Tuning a nanobody against a GIY-YIG nuclease

The target is a GIY-YIG nuclease family protein from Bacteroidota.

Target sequence: MGGFFMAEYVYILQSEKTGGYYIGQTDDIEKRLMQHNSIDNVEYTKRDQPWALIKTFQCACRLQARRIERHIKNMKNRKYIEDILKHSEIFEKLKIKYPCI

Starting nanobody, numbered sequentially rather than by an antibody scheme: EVQLVESGGGVVQPGGSLRLSCAASGFELSTYNMYWYRQAAGIERELIASIHVGGNAFYADSVKGRFTISRDNSENTMYLQMNSLRAEDTGLYYCVKAVLVRDSNGNYTAVKHWGQGTLVTVSS

Here is the predicted structure of the unmutated complex.
Amino acid sequence: MGGFFMAEYVYILQSEKTGGYYIGQTDDIEKRLMQHNSIDNVEYTKRDQPWALIKTFQCACRLQARRIERHIKNMKNRKYIEDILKHSEIFEKLKIKYPCI
Amino acid sequence: EVQLVESGGGVVQPGGSLRLSCAASGFELSTYNMYWYRQAAGIERELIASIHVGGNAFYADSVKGRFTISRDNSENTMYLQMNSLRAEDTGLYYCVKAVLVRDSNGNYTAVKHWGQGTLVTVSS
């Protein structure tokens, strides 16, 4: 019943150790953040623990979230990420570029 | 209302110890990531220790092994035990709460709440 209305997010983390960013997508922000900061973390994000959540962006569907996540990751551009954090219209343009179908 | 009140600062000789306290009101301290920052004169604020939801603690290299962050949920208070103090530890120490603010679209943004600071001076 609850899964009928679950939201999908693109999220941005910042390492408290290095200041570097991590981009992901999830339907459960709190669970995902705990996984990134877990001692049992086996992902490459373990190296730069701990991570702080900076911002989430709600998407209309999982496909949209995955495509936007991939777009942002493929830019490999710190200033682009910082611009997204400062200017909400950038993410809204991405939602238009990557519609749910 | 959210309030963070630091105490326990003072003057201490090199090699000495101090315990800083951060009394929290208006929220349950254990449900947030909490931080200690310090600021020496003319320098940007430095994150030195954090305690995350679930109890994991993290430290800057400059204080690792000398400082211990902890909390007492029954007193809603966070502590920083500082041992083997050095002159370079002199500065204003801030207790900081990270909070997620949710907008009408369901998006979250992290915001920091800062205390007023407590002064630590390490000198002979």

All structures and binding effects described here come from computation, not from experiment.

1. Problem: The binder's His52, in CDR2, grazes target Glu16, Asn37, Pro50 and Trp51. What does serine in place of His52 do? Solution: It is expected to hurt, so the starting design remains the template, the best design so far. The variant cannot be placed reliably on the target, suggesting that even light contact from the ring matters.

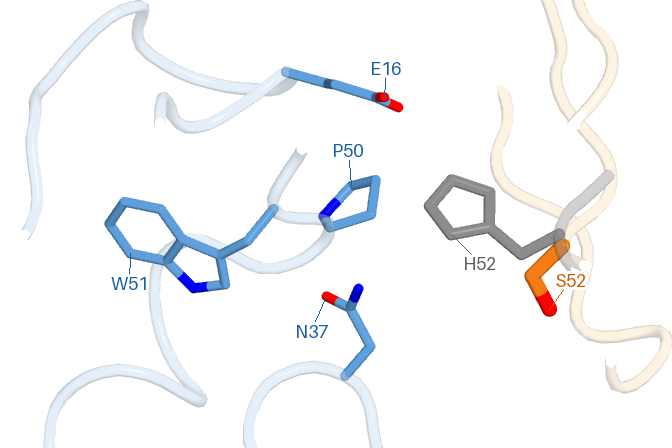
Serine (orange) in place of His52 (gray), overlaid on the template's pose, with target Glu16, Asn37, Pro50 and Trp51 in blue. Each close-up shows one of several predicted models, with close polar atoms joined by dashes; the text follows the consensus of the predictions, so the two can differ.

2. Problem: Can the binder use isoleucine in place of Phe58, a CDR2 residue that rests against target Pro50? Solution: The predicted effect is negative, and the binding position becomes uncertain. Aromatic rings stack well on proline, and branched isoleucine probably cannot imitate that flat face.

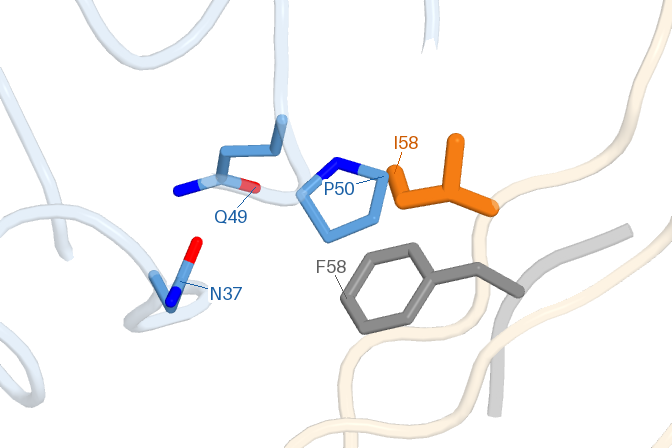
Isoleucine in place of Phe58, beside target Asn37, Gln49 and Pro50.

3. Problem: The binder's Val99, in CDR3, has no lasting contact with the target. What about serine in its place? Solution: This variant is superior by the score and becomes the template. Serine makes no steady contact either, so the contacts do not explain the gain.

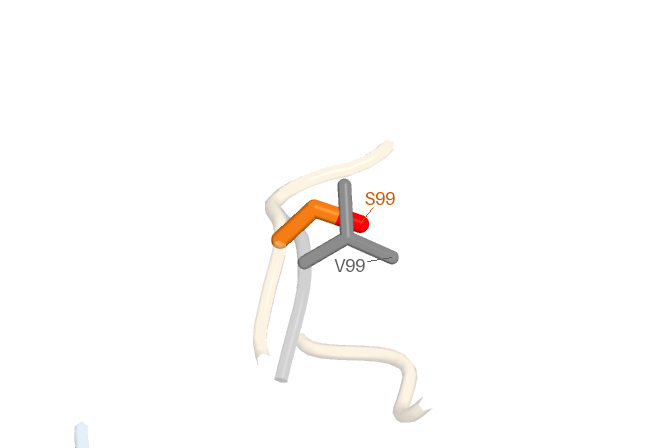
Serine in place of Val99, with no target residue near enough to draw.

4. Problem: The binder's Tyr108, in CDR3, lies against target Thr56 and hydrogen-bonds to it through the backbone. What follows from phenylalanine in place of Tyr108, plus arginine in place of the lightly engaged His52? Solution: The pair is expected to hurt and is dropped. No dependable arrangement emerges, and this variant alone cannot separate the two replacements.

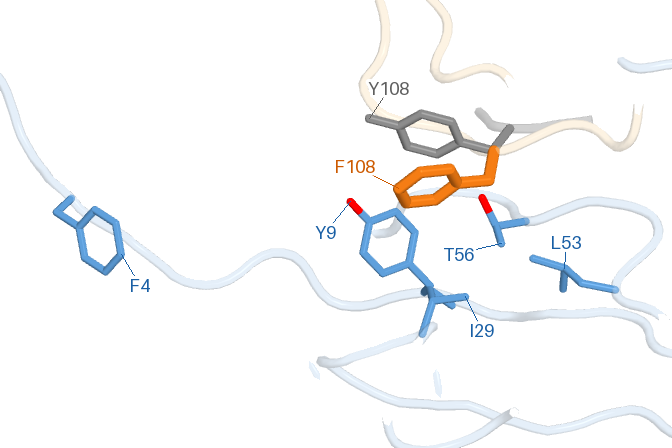
Phenylalanine in place of Tyr108, with target Tyr9, Ile29, Leu53 and Thr56.

5. Problem: In the template, Phe58 touches target Gln49 as well as Pro50. How does aspartate fare in its place? Solution: It is far inferior by the score, and the modelled complex is unreliable. A short, charged side chain is probably a poor cover for proline's nonpolar ring.

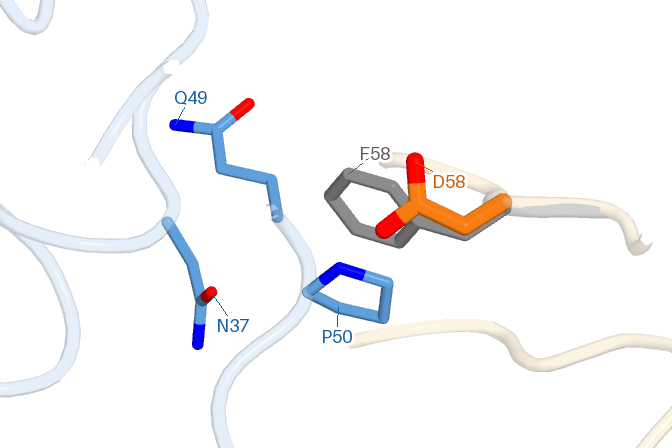
Aspartate in place of Phe58, overlaid on the template's pose, with target Asn37, Gln49 and Pro50.

6. Problem: The binder's Asn107, in CDR3, sits against target Thr56 and Phe57 and hydrogen-bonds to the backbone of Gln58. What happens with valine in its place? Solution: The predicted effect is strongly negative, with no trustworthy placement. Valine's side chain cannot form hydrogen bonds, so losing the link to Gln58 is a likely cause.

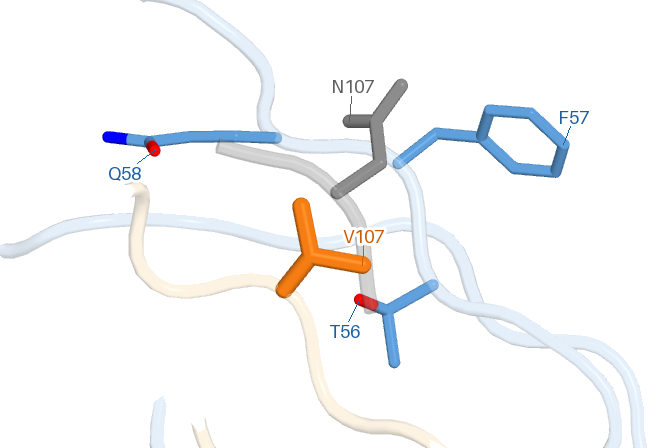
Valine in place of Asn107, near target Thr56, Phe57 and Gln58.

7. Problem: Does leucine in place of the binder's Phe58 suit the patch formed by target Gln49 and Pro50? Solution: It is expected to hurt badly, and the binder's position is unresolved. Taken with isoleucine, this suggests that hydrophobicity alone is not enough here.

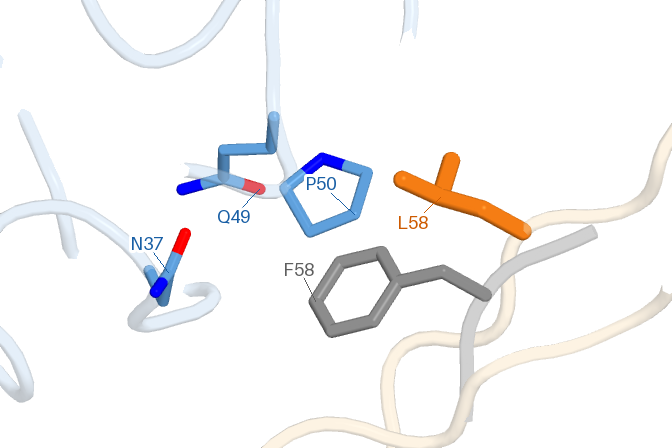
Leucine in place of Phe58, beside target Asn37, Gln49 and Pro50.

8. Problem: The binder's Tyr35, in CDR1, leans on target Glu16 and hydrogen-bonds to it. What does asparagine do in its place? Solution: The variant is inferior by the score. Asn35 holds no steady contact, probably because it is too short to reach the glutamate. Elsewhere, binder His52 settles against target Asn37, while binder Ala110 loses its packing against target Ile54.

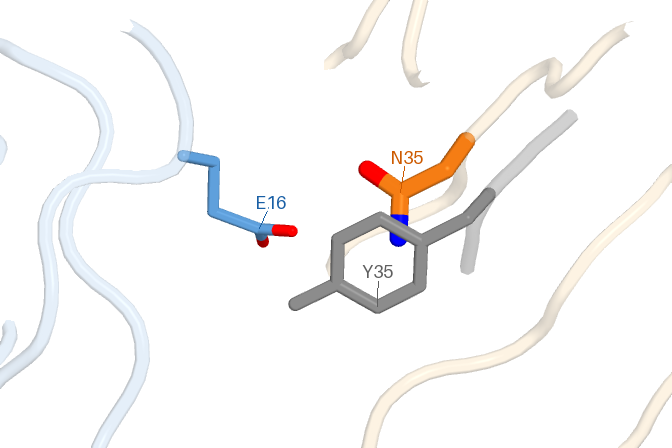
Asparagine in place of Tyr35, with target Glu16.

9. Problem: What about arginine alone in place of the binder's His52, which skims target Glu16, Asn37, Pro50 and Trp51? Solution: The predicted effect is negative. Arginine does gain a hydrogen bond to the backbone of Trp51, but that may not repay the cost of confining a long, charged side chain.

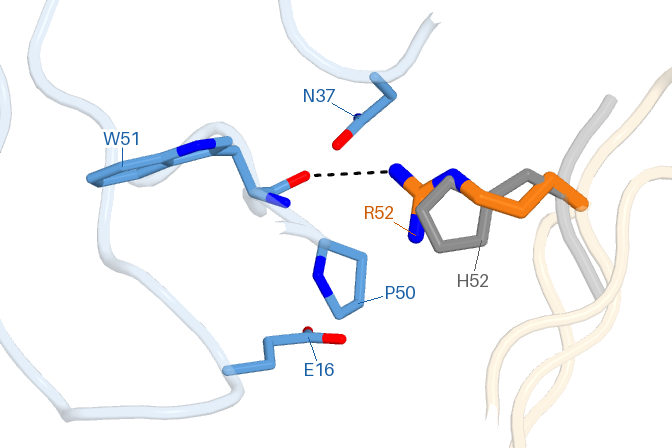
Arginine in place of His52, among target Glu16, Asn37, Pro50 and Trp51.

10. Problem: The binder's Ser50, like its CDR2 neighbour His52, only brushes target Glu16 and Pro50. How do lysine in place of Ser50 and asparagine in place of His52 fare together? Solution: They are expected to hurt greatly, and no clear binding geometry appears. Lysine could in principle pair with Glu16, but it may crowd the site, or the missing histidine may matter more.

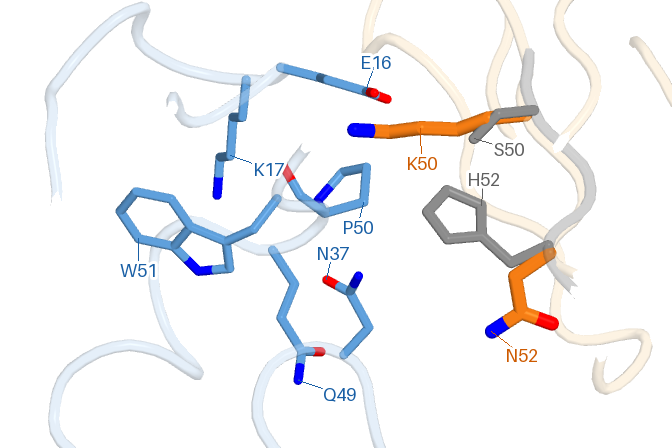
Lysine in place of Ser50 and asparagine in place of His52, overlaid on the template's pose, near target Glu16, Asn37, Pro50 and Trp51.

11. Problem: In the binder's CDR3, Arg102 just reaches target Gln58, whose backbone bonds to Asn107. What comes of proline in place of Arg102 with leucine in place of Asn107? Solution: This variant is far inferior by the score and cannot be positioned with confidence. Leucine, like valine, lacks asparagine's amide, though proline might also distort the loop.

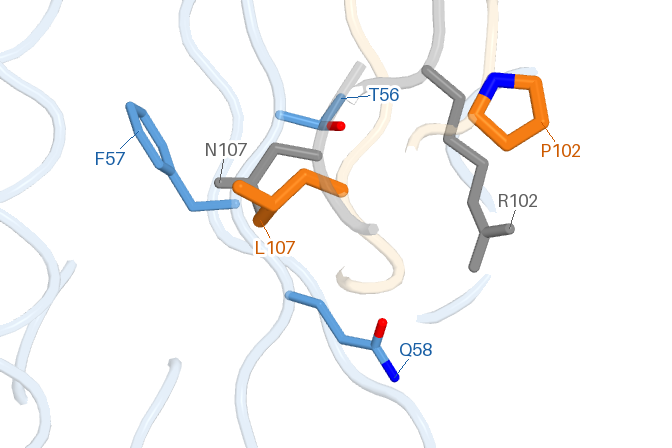
Proline in place of Arg102 and leucine in place of Asn107, with target Thr56, Phe57 and Gln58.

12. Problem: Arginine has a flat, charged tip. Can it serve in place of the binder's Phe58 against target Gln49 and Pro50? Solution: The predicted effect is strongly negative, and the complex is poorly defined. The patch seems to prefer a neutral aromatic ring. The template still carries only the Ser99 replacement.

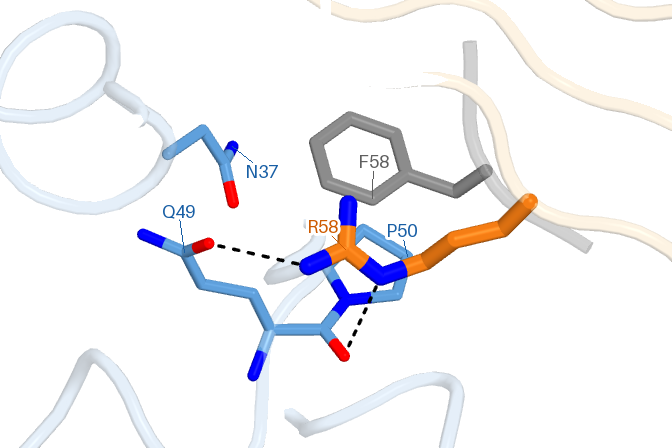
Arginine in place of Phe58, beside target Asn37, Gln49 and Pro50.

13. Problem: The binder's Ala110, in CDR3, nestles against Ile54 in a target strand, and their backbones share a hydrogen bond. What does glycine in place of Ala110 do? Solution: It is expected to help and joins the template. Gly110 bonds to the backbones of both Leu53 and Ile54, perhaps because losing the methyl group eases the approach. Binder Tyr37 takes over from Tyr35 in bonding to target Glu16, while binder His52 and Asn56 gain contact with target Asn37 and Ile39, respectively.

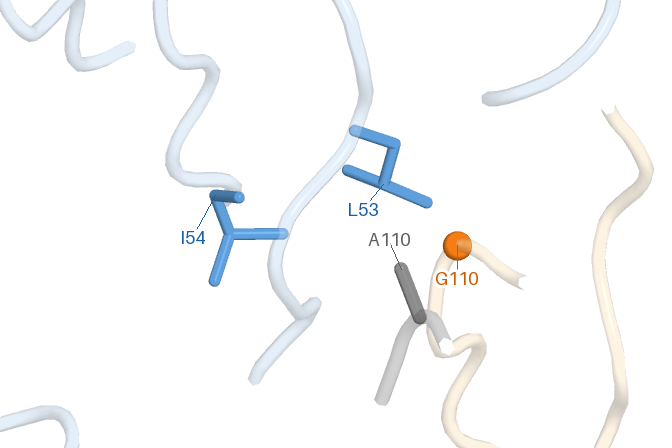
Glycine in place of Ala110, alongside target Leu53 and Ile54.

14. Problem: The binder's Tyr108 now touches target Tyr9, Ile29 and Thr56, while Ala57, in CDR2, has no stable partner. What about glycine in place of Tyr108 with threonine in place of Ala57? Solution: The variant is superior by the score, and both replacements enter the template. Gly108 keeps the backbone bonds to Thr56, and Thr57 makes no steady contact. Binder Asn56 and Phe58 engage target Asn37, and binder Leu100 reaches target Thr56. Links from binder Tyr37, Asn56 and Gly106 to target Glu16, Ile39 and Tyr9, respectively, disappear. The backbone may be what counts at position 108, but neither replacement can take sole credit.

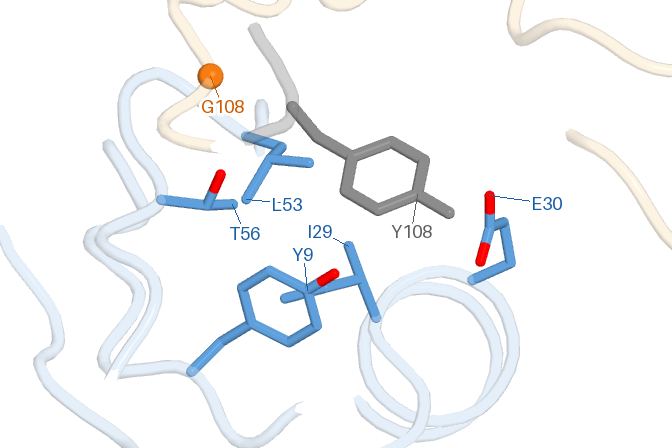
Glycine in place of Tyr108, with target Tyr9, Ile29, Leu53 and Thr56.

15. Problem: The template's Gly110 now holds target Ile54 backbone to backbone. How does serine fare in its place? Solution: It is expected to hurt a great deal. Serine keeps that bond, presses against Ile54 and bonds to the backbone of target Leu53, but binder Lys112 loses a salt bridge to target Glu16. A side chain here may shift the loop at that pairing's expense.

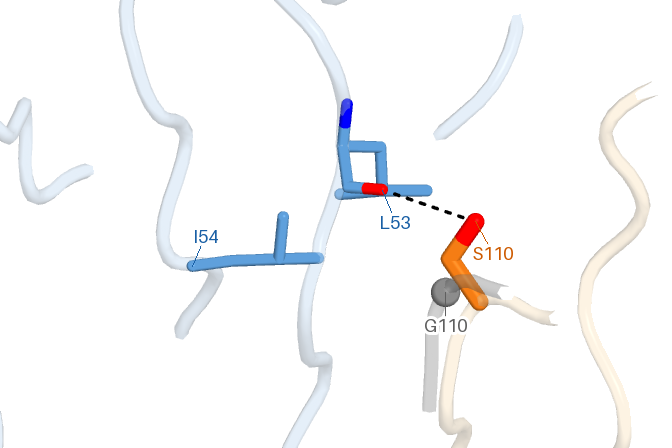
Serine in place of Gly110, alongside target Leu53 and Ile54.

16. Problem: The binder's Thr109 hydrogen-bonds to target Lys55, next to the link between Gly110 and target Ile54. What happens with valine in place of Thr109 and glutamate in place of Gly110? Solution: The predicted effect is strongly negative, so the template stands. Valine touches Lys55 without the hydrogen bond, glutamate keeps the backbone link and lies against Ile54, and binder Asn105 gains a bond to target Ser88. The lost hydroxyl, the added bulk at 110, or both could be responsible.

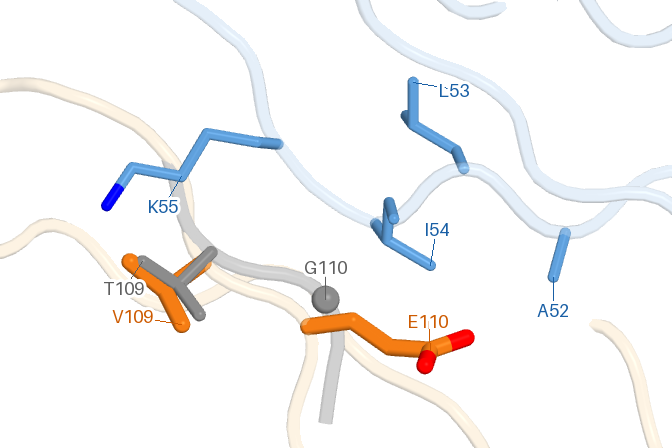
Valine in place of Thr109 and glutamate in place of Gly110, with target Ala52, Leu53, Ile54 and Lys55.

The best design carries Thr57, Ser99, Gly108 and Gly110. It is far superior to the start by the score, and its interface is predicted with confidence.

Final sequence: EVQLVESGGGVVQPGGSLRLSCAASGFELSTYNMYWYRQAAGIERELIASIHVGGNTFYADSVKGRFTISRDNSENTMYLQMNSLRAEDTGLYYCVKASLVRDSNGNGTGVKHWGQGTLVTVSS

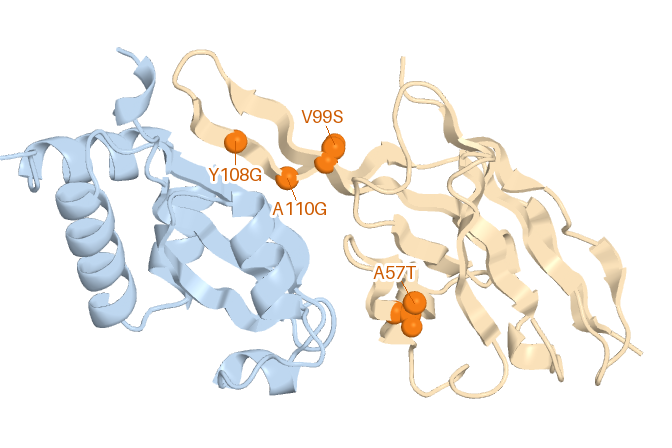
The whole final complex, with the target pale blue, the binder pale orange and the changed side chains as orange spheres.

The predictions favor a binder whose CDR3 backbone hydrogen-bonds along the target strand at Ile54 and Thr56. Glycine does best at binder position 110 and, at least alongside Thr57, suits 108. Nearby, they favor an amide at 107 for the backbone of target Gln58, probably a hydroxyl at 109 for target Lys55, and they retain nonpolar Leu100 against target Leu53 and Thr56.

Beyond the strand, the modelled interface relies on an aromatic ring at binder position 58, over target Asn37, Gln49 and Pro50. Binder Val53 meets target Met34, and binder Asn56 bonds to the backbone of Asn37. Target Glu16 appears to want a polar or positive partner, supplied here by binder Lys112 with Leu47 packed alongside.

The predictions argue against aliphatic or charged residues at binder position 58, nonpolar ones at 107, added bulk at 110, and the tested replacements of His52 and Tyr35.